Client: The target is carboxymuconolactone decarboxylase: MSDKSEKGLPKHYVSIRERFEEYGSAISDLGRTVRENGPIDEKNSQLIQLAASAAIRSEGAVHSHGKQALQNGASPDEVYQTLLLLTSTIGFPNVAAAISWIDDLFED

The starting nanobody, numbered sequentially along its chain, is: QLQLVESGGGLVQAGGSMRLSCAASGTSSRTEIGWHRQAPGKQRELVAKIVSKYTYYDDSVKGRFTISRDNTKNTVYLQMNSLKVEDTAVYYCAAAPVSFFSETYWGQGTQVTVSS

Co-folded model of the target and the binder:
Amino acid sequence: MSDKSEKGLPKHYVSIRERFEEYGSAISDLGRTVRENGPIDEKNSQLIQLAASAAIRSEGAVHSHGKQALQNGASPDEVYQTLLLLTSTIGFPNVAAAISWIDDLFED
Amino acid sequence: QLQLVESGGGLVQAGGSMRLSCAASGTSSRTEIGWHRQAPGKQRELVAKIVSKYTYYDDSVKGRFTISRDNTKNTVYLQMNSLKVEDTAVYYCAAAPVSFFSETYWGQGTQVTVSS
């Protein structure tokens, strides 16, 4: 959890981009392109990625996108609602796991 | 009981600095606390907010304003530097606890006037 080195990205995710520089650059360019060339702002982009992260049960990505959502103006209510909205799609157990990971962000 | 009391407003010359305080009794690091402002004839707009260690700033104040929280005093501060005439407004402290269906609680506001 604590091994984030760039805007809250998981450590192994950053390591992959460093090891495979052309691939990493292409991924970064793709991400920038889709974020900057559409009507969805940074806050909601992070909430969408948070929801996707919860669906694939990636604890690190849930932590990362939750942090980035808060840093881009999401309220805690918006972060939790994003997860709750998934209940009929991915089921309560997956939502409960993601909630527990978002709770980590507010731990002392 | 959650209560919000703002202080620190007043008159300041452009380029100057001012610090607003919001005494936010009944709150914790999980409580989202923000500063909003309303200039004459304008809608109230978010200026900055803080929850836990996470801060957010409106683009118009980034680099000039800093929000911080002192949990030992249950007080949130807004340090305003390089003030501009367009920063003139009534500044309101607002709090929203982390819970579904939580209400936003508002202070009564403090006037900030920036003269040229």
């Amino acid at each position: 959890m604590s091994d984030k080195s760039e805007k809250g990205l998981p450590k192994h995710y950053v390591s992959i981009r460093e090891r495979f520089e052309e691939y990493g650059s292409a991924i970064s360019d793709l991400g920038r392109t889709v974020r900057e060339n559409g009507p969805i702002d940074e806050k909601n982009s992070q909430l969408i990625q948070l929801a996707a992260s919860a669906a694939i049960r990636s604890e690190g990505a849930v932590h990362s996108h939750g942090k980035q959502a808060l840093q881009n103006g999401a309220s805690p209510d918006e972060v939790y609602q994003t997860l709750l909205l998934l209940t009929s799609t991915i089921g309560f157990p997956n939502v409960a796991a993601a909630i527990s990971w978002i709770d980590d962000l507010f731990e002392d | 009981q959650l209560q919000l009391v703002e202080s620190g407003g007043g008159l300041v010359q452009a380029g100057g600095s001012m610090r607003l305080s919001c005494a936010a009794s009944g709150t914790s690091s999980r409580t989202e606390i923000g500063w909003h402002r309303q200039a004459p004839g304008k809608q109230r707009e978010l200026v900055a907010k803080i929850v836990s260690k996470y801060t957010y700033y409106d683009d118009s104040v980034k680099g000039r304003f800093t929000i911080s929280r002192d949990n030992t005093k249950n007080t949130v501060y807004l340090q305003m530097n390089s003030l501009k005439v367009e920063d003139t407004a009534v500044y309101y402290c607002a709090a929203a606890p982390v819970s579904f269906f939580s209400e936003t609680y508002w202070g009564q506001g403090t006037q900030v006037t920036v003269s040229s």

Consultant: Every structure and outcome here comes from comparing computed models, and none is measured.

Client: What does F101G do in the binder's CDR3?

Consultant: It is computed to be favorable and becomes the template. Neither phenylalanine nor glycine holds a steady target contact here, and binder S102 loses its hydrogen bond to target D77, so the contacts don't explain the gain.

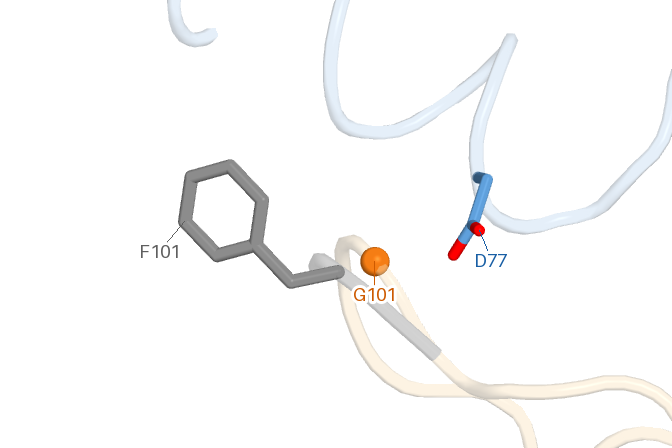
F101G near target D77, with the old side chain in gray, the new in orange and target residues in blue. In every panel, a dashed line is a polar contact in that particular model; the text counts only contacts that most of the models share.

Client: And Y54E, in CDR2?

Consultant: This variant is predicted to bind more weakly. Tyrosine lies against target K67, L70, Q71 and L105. Glutamate keeps K67 and L70 and hydrogen-bonds to Q71, but loses L105. The new bond probably cannot repay the cost of placing a charge beside leucine.

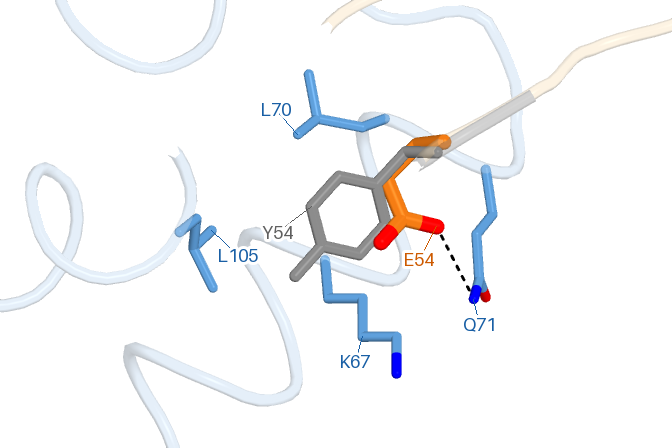
Y54E with target K67, L70, Q71 and L105.

Client: What about S52L in the same loop?

Consultant: It is computed to be strongly unfavorable. Serine hydrogen-bonds to the backbone of target L105 and rests against F106. Leucine is larger and has no hydroxyl, which may be the trouble, but the variant has no reliable pose to inspect.

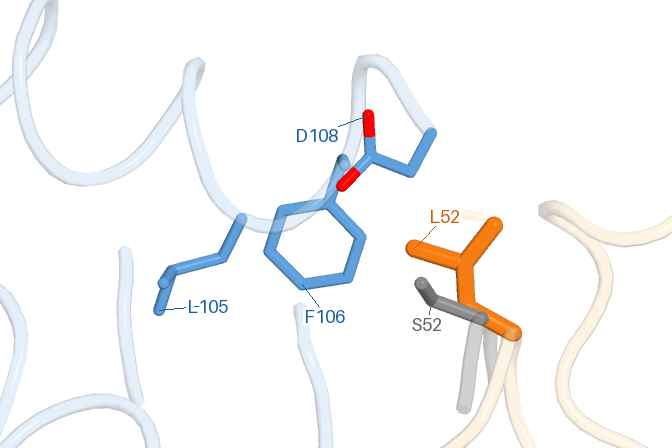
S52L with target L105, F106 and D108.

Client: How does E32K fare in CDR1?

Consultant: It is predicted to bind much more weakly. Glutamate sits against target S75 and P76, while the lysine variant cannot be placed with confidence. The longer side chain or reversed charge could be responsible.

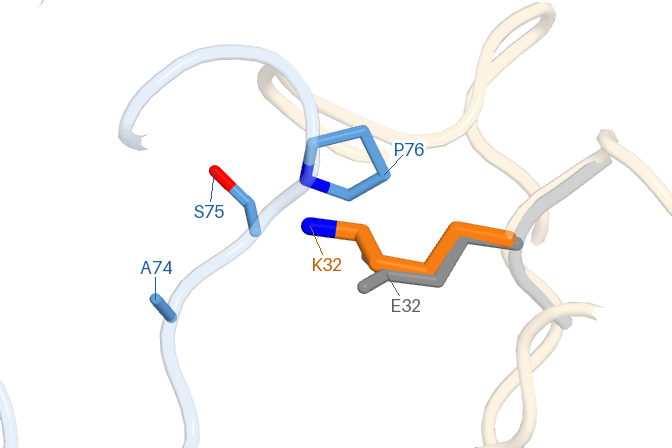
E32K laid onto the earlier design's pose, with target A74, S75 and P76.

Client: What happens with Y54D?

Consultant: The edit is computed to be very unfavorable. The pose becomes uncertain, so what replaces tyrosine's contacts is unknown. Aspartate has glutamate's charge with less hydrocarbon, plausibly an even poorer match for the surface around target L70.

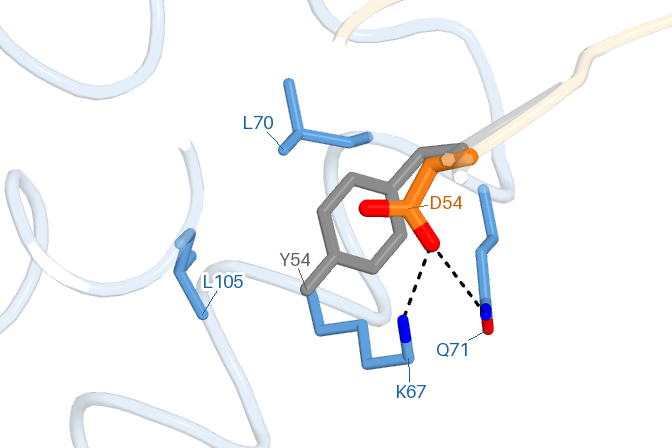
Y54D with target K67, L70, Q71 and L105.

Client: And Y56L, further along CDR2?

Consultant: That variant is predicted to bind more weakly. Tyrosine covers target N72 and G73, whereas leucine yields no dependable pose. A flat ring may fit the exposed backbone at a glycine better than a branched chain does.

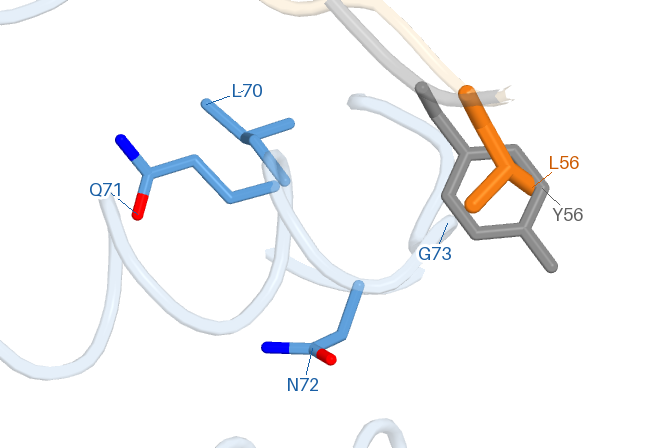
Y56L with target L70, Q71, N72 and G73.

Client: What does Y54I do?

Consultant: It is predicted to bind more tightly and joins F101G in the template. Isoleucine keeps target K67, L70 and Q71 while giving up L105. Binder K49 gains a hydrogen bond to the target's A74 backbone and binder Y56 reaches target Q71, though binder V51 and V98 leave target P76 and Y80, respectively. A compact nonpolar side chain may let CDR2 settle better against this helix.

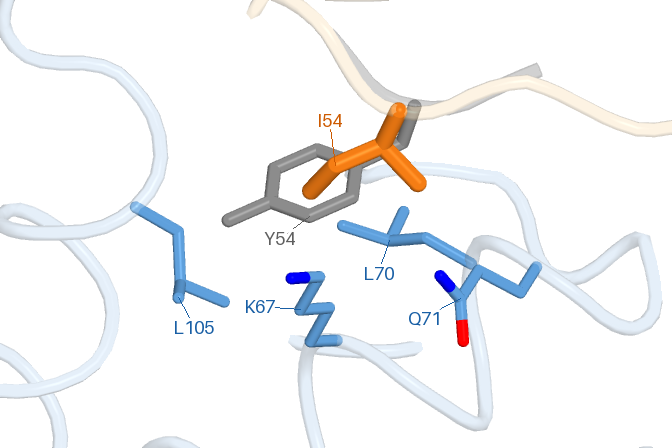
Y54I with target K67, L70, Q71 and L105.

Client: How about V98W, in CDR3?

Consultant: Predicted binding is about the same, so valine stays. Tryptophan keeps target P76 and F106 and adds Y80, and binder V51 regains target P76. However, the hydrogen bonds from binder K49 to target A74 and from binder G101 to target D77 disappear, perhaps cancelling the extra packing.

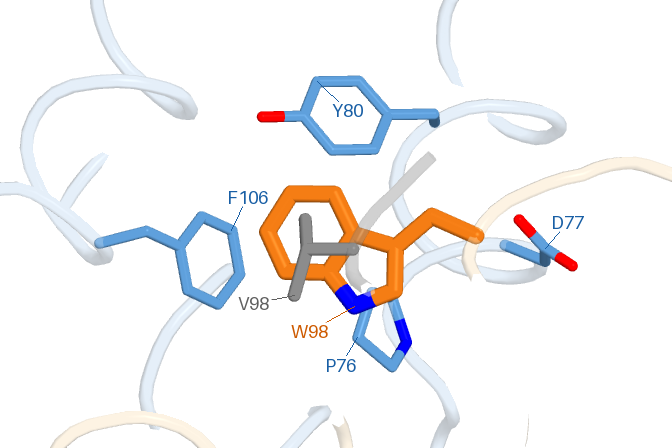
V98W with target P76, D77, Y80 and F106.

Client: And I54T?

Consultant: This is computed to be unfavorable. Threonine still meets target L70 and Q71 but loses K67. Binder V51 picks up target L70, while binder K49 loses its bond to target A74. Both side chains branch alike, so isoleucine's larger nonpolar surface is the likely advantage.

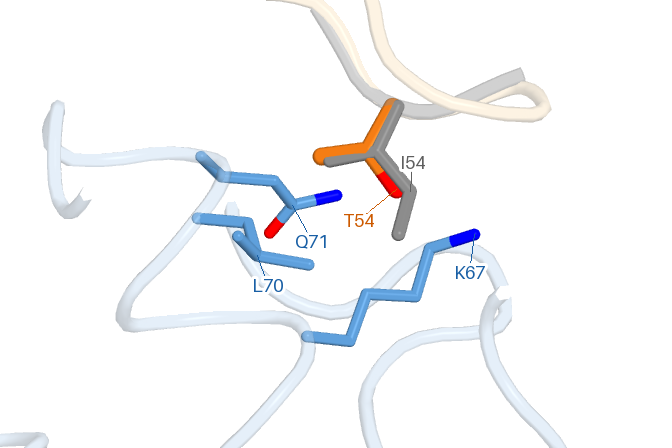
I54T with target K67, L70 and Q71.

Client: What comes of S28I, in CDR1?

Consultant: The variant is predicted to bind more tightly and becomes the template. Neither residue contacts the target steadily, although binder V51 gains target L70. Any effect is presumably indirect, and the contacts leave its cause unclear.

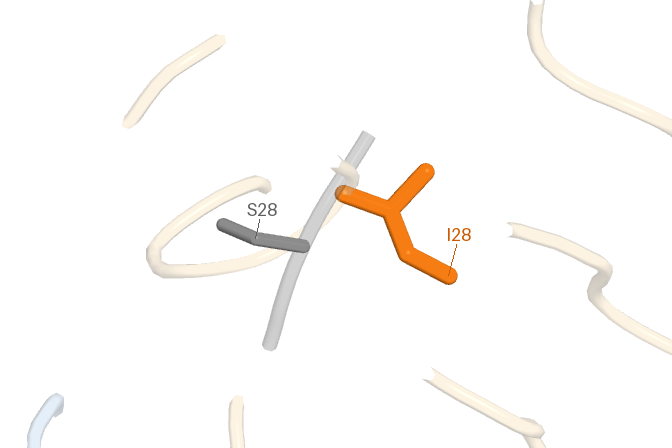
S28I, with no target residue close enough to be drawn.

Client: What about S99G, in CDR3?

Consultant: It is computed to be neutral and is not kept. Serine and glycine both only graze target D77. A hydrogen bond appears between binder N71 and target D108, without evident benefit.

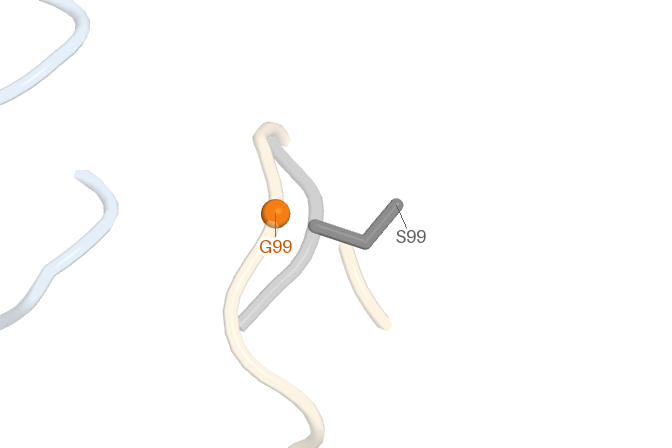
S99G, with no target residue near enough to show.

Client: How does Y56E fare?

Consultant: It is predicted to bind far more weakly. Tyrosine's packing against target N72 and G73 gives way to contact with Q71 and a hydrogen bond to the G73 backbone. Meanwhile, binder K49 loses both its bond and its packing with target G73. Removing the ring and disturbing that lysine probably outweigh the new bond.

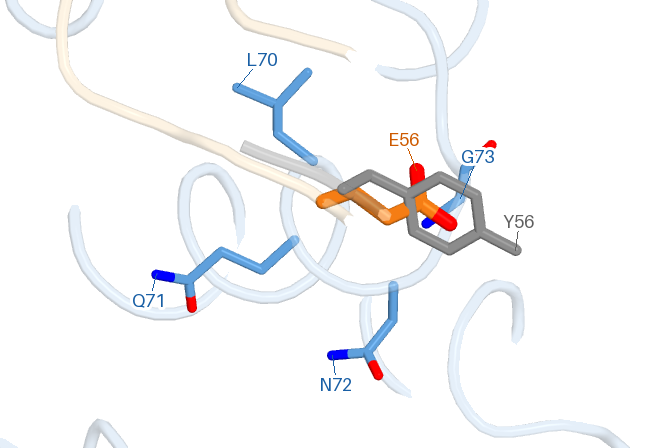
Y56E with target L70, Q71, N72 and G73.

Client: And R30S, in CDR1?

Consultant: That edit is computed to be unfavorable. Arginine's backbone hydrogen-bonds to target D108, whereas serine makes no lasting contact. Because the bond comes from the backbone, the arginine side chain may help by positioning the loop or by complementing the nearby negative charge.

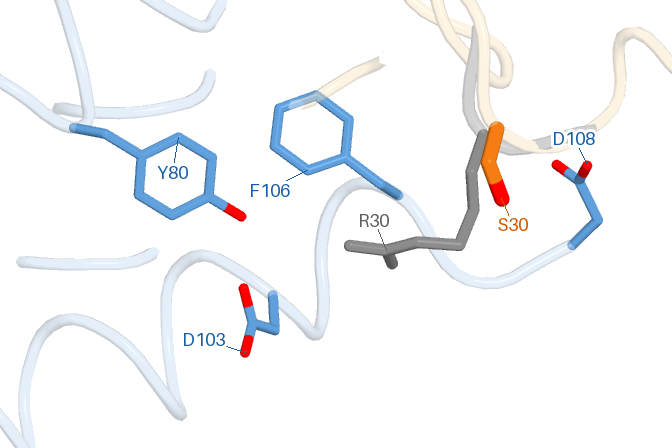
R30S with target Y80, D103, F106 and D108.

Client: What does V51F do in CDR2?

Consultant: It is computed to be strongly unfavorable. Phenylalanine keeps valine's contacts with target L70 and F106 and adds P76. Binder V98 shifts from target F106 to Y80, and binder N71 and S99 gain hydrogen bonds, but binder K49 and G101 lose theirs to target A74 and D77. The ring seems too bulky to fit without rearranging its neighbors.

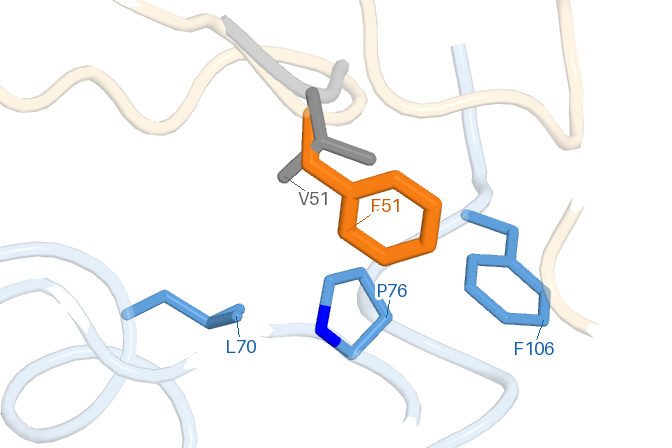
V51F with target L70, P76 and F106.

Client: And V98F?

Consultant: Predicted binding hardly changes, and the template keeps valine. Like tryptophan, phenylalanine adds target Y80 to P76 and F106. Binder V51 gains target P76 and the binder's S99 backbone bonds to target D77, but binder K49 loses target A74. This position appears to have room for a ring without profiting from one.

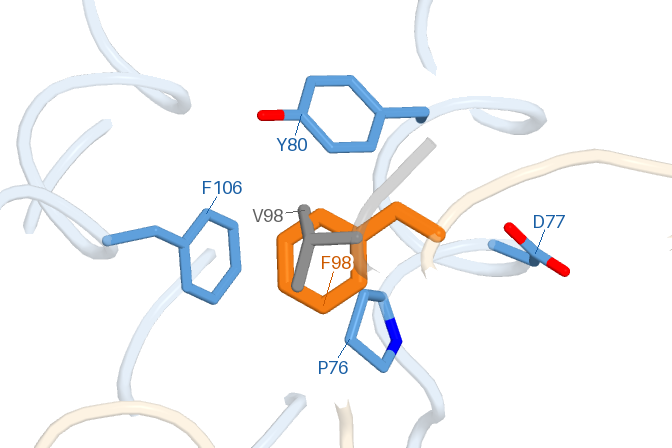
V98F with target P76, D77, Y80 and F106.

Client: What about S29R, in CDR1?

Consultant: It is computed to make little difference, so serine remains. Either residue only brushes target D108. Binder S52 gains a hydrogen bond to that aspartate, but the added positive charge forms no steady salt bridge.

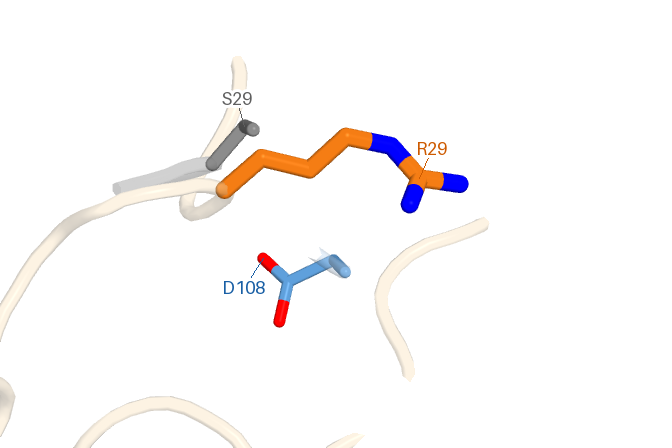
S29R with target D108.

Client: How does E32Y turn out?

Consultant: The variant is predicted to bind much more weakly. Glutamate touches target P76 in this template, and tyrosine adds S75, but binder S52 loses its bond to the target's L105 backbone. Taken with E32K, this suggests that glutamate's size or negative charge matters, though the contacts can't say which.

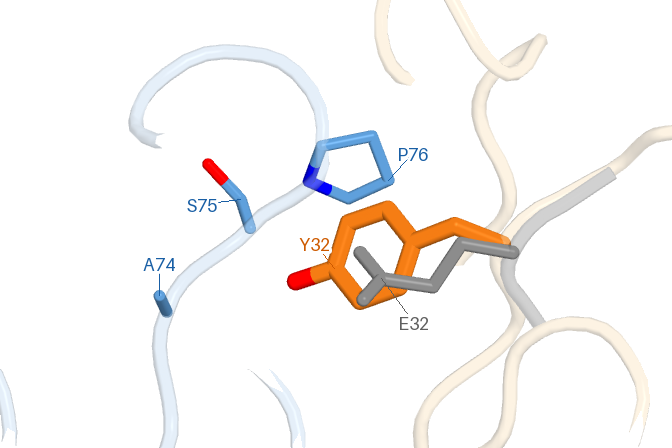
E32Y with target A74, S75 and P76.

Client: And Y56F?

Consultant: It is predicted to bind about as tightly as the template, which keeps tyrosine. Phenylalanine covers the same target N72 and G73. Since leucine and glutamate both lose ground, the ring appears important and the hydroxyl dispensable.

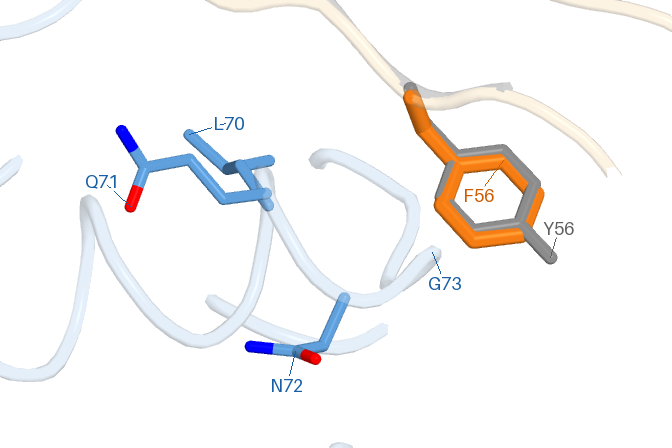
Y56F with target L70, Q71, N72 and G73.

Client: What does S52I do?

Consultant: It is computed to be unfavorable. Serine now hydrogen-bonds to the backbones of target L105 and E107 and lies against F106, and isoleucine retains only the F106 contact. Together with S52L, this points to a site suited to a small side chain with a hydroxyl.

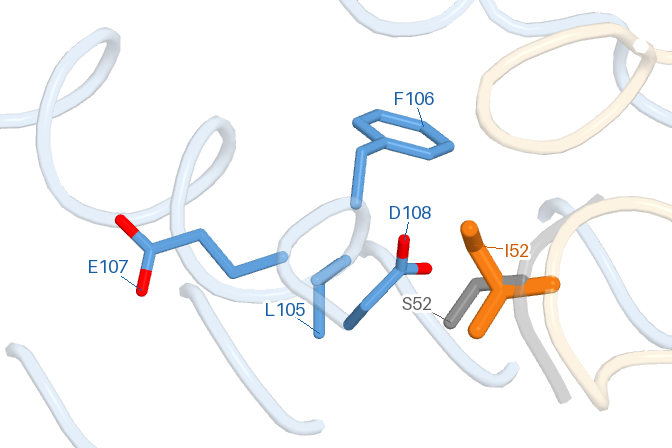
S52I with target L105, F106, E107 and D108.

Client: Which design ranks best overall?

Consultant: F101G+Y54I+S28I, which is predicted to bind far more tightly than the start, with moderate confidence in its modelled interface. Its sequence is: QLQLVESGGGLVQAGGSMRLSCAASGTISRTEIGWHRQAPGKQRELVAKIVSKITYYDDSVKGRFTISRDNTKNTVYLQMNSLKVEDTAVYYCAAAPVSFGSETYWGQGTQVTVSS

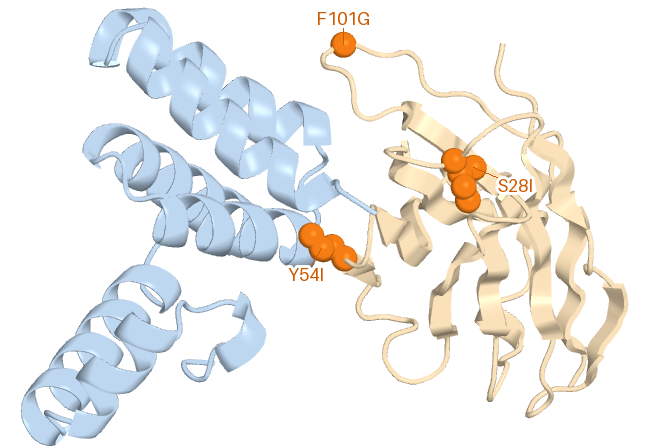
The whole final complex, with the target pale blue, the binder pale orange and side chains that differ from the start as orange spheres.

Client: What does this target want from a binder?

Consultant: The predictions favor a closely fitted CDR2 that combines compact nonpolar side chains with hydrogen bonds to the target's backbone. Binder V51 meets target L70 and F106, and binder I54 lies along target K67, L70 and Q71. Binder K49 bonds to target G73 and A74, while the small, polar S52 of the binder bonds to target L105 and E107. An aromatic ring at binder position 56 covers target N72 and G73.

In CDR1, they favor keeping R30 by target D108 and E32 by target P76, with isoleucine at binder position 28. In CDR3, they favor G101, whose backbone bonds to target D77 in the final model, and accept valine or a ring at binder position 98. Binder F100 rests on target D77, Q81 and L84, though no variant tests it.

In the binder, they argue against acidic residues at 54 or 56, threonine at 54, leucine at 56, a bulky ring at 51, branched nonpolar side chains at 52, and lysine or tyrosine at 32. Extra contacts bring no predicted gain in these variants when they cost the template's hydrogen bonds to the target's backbone.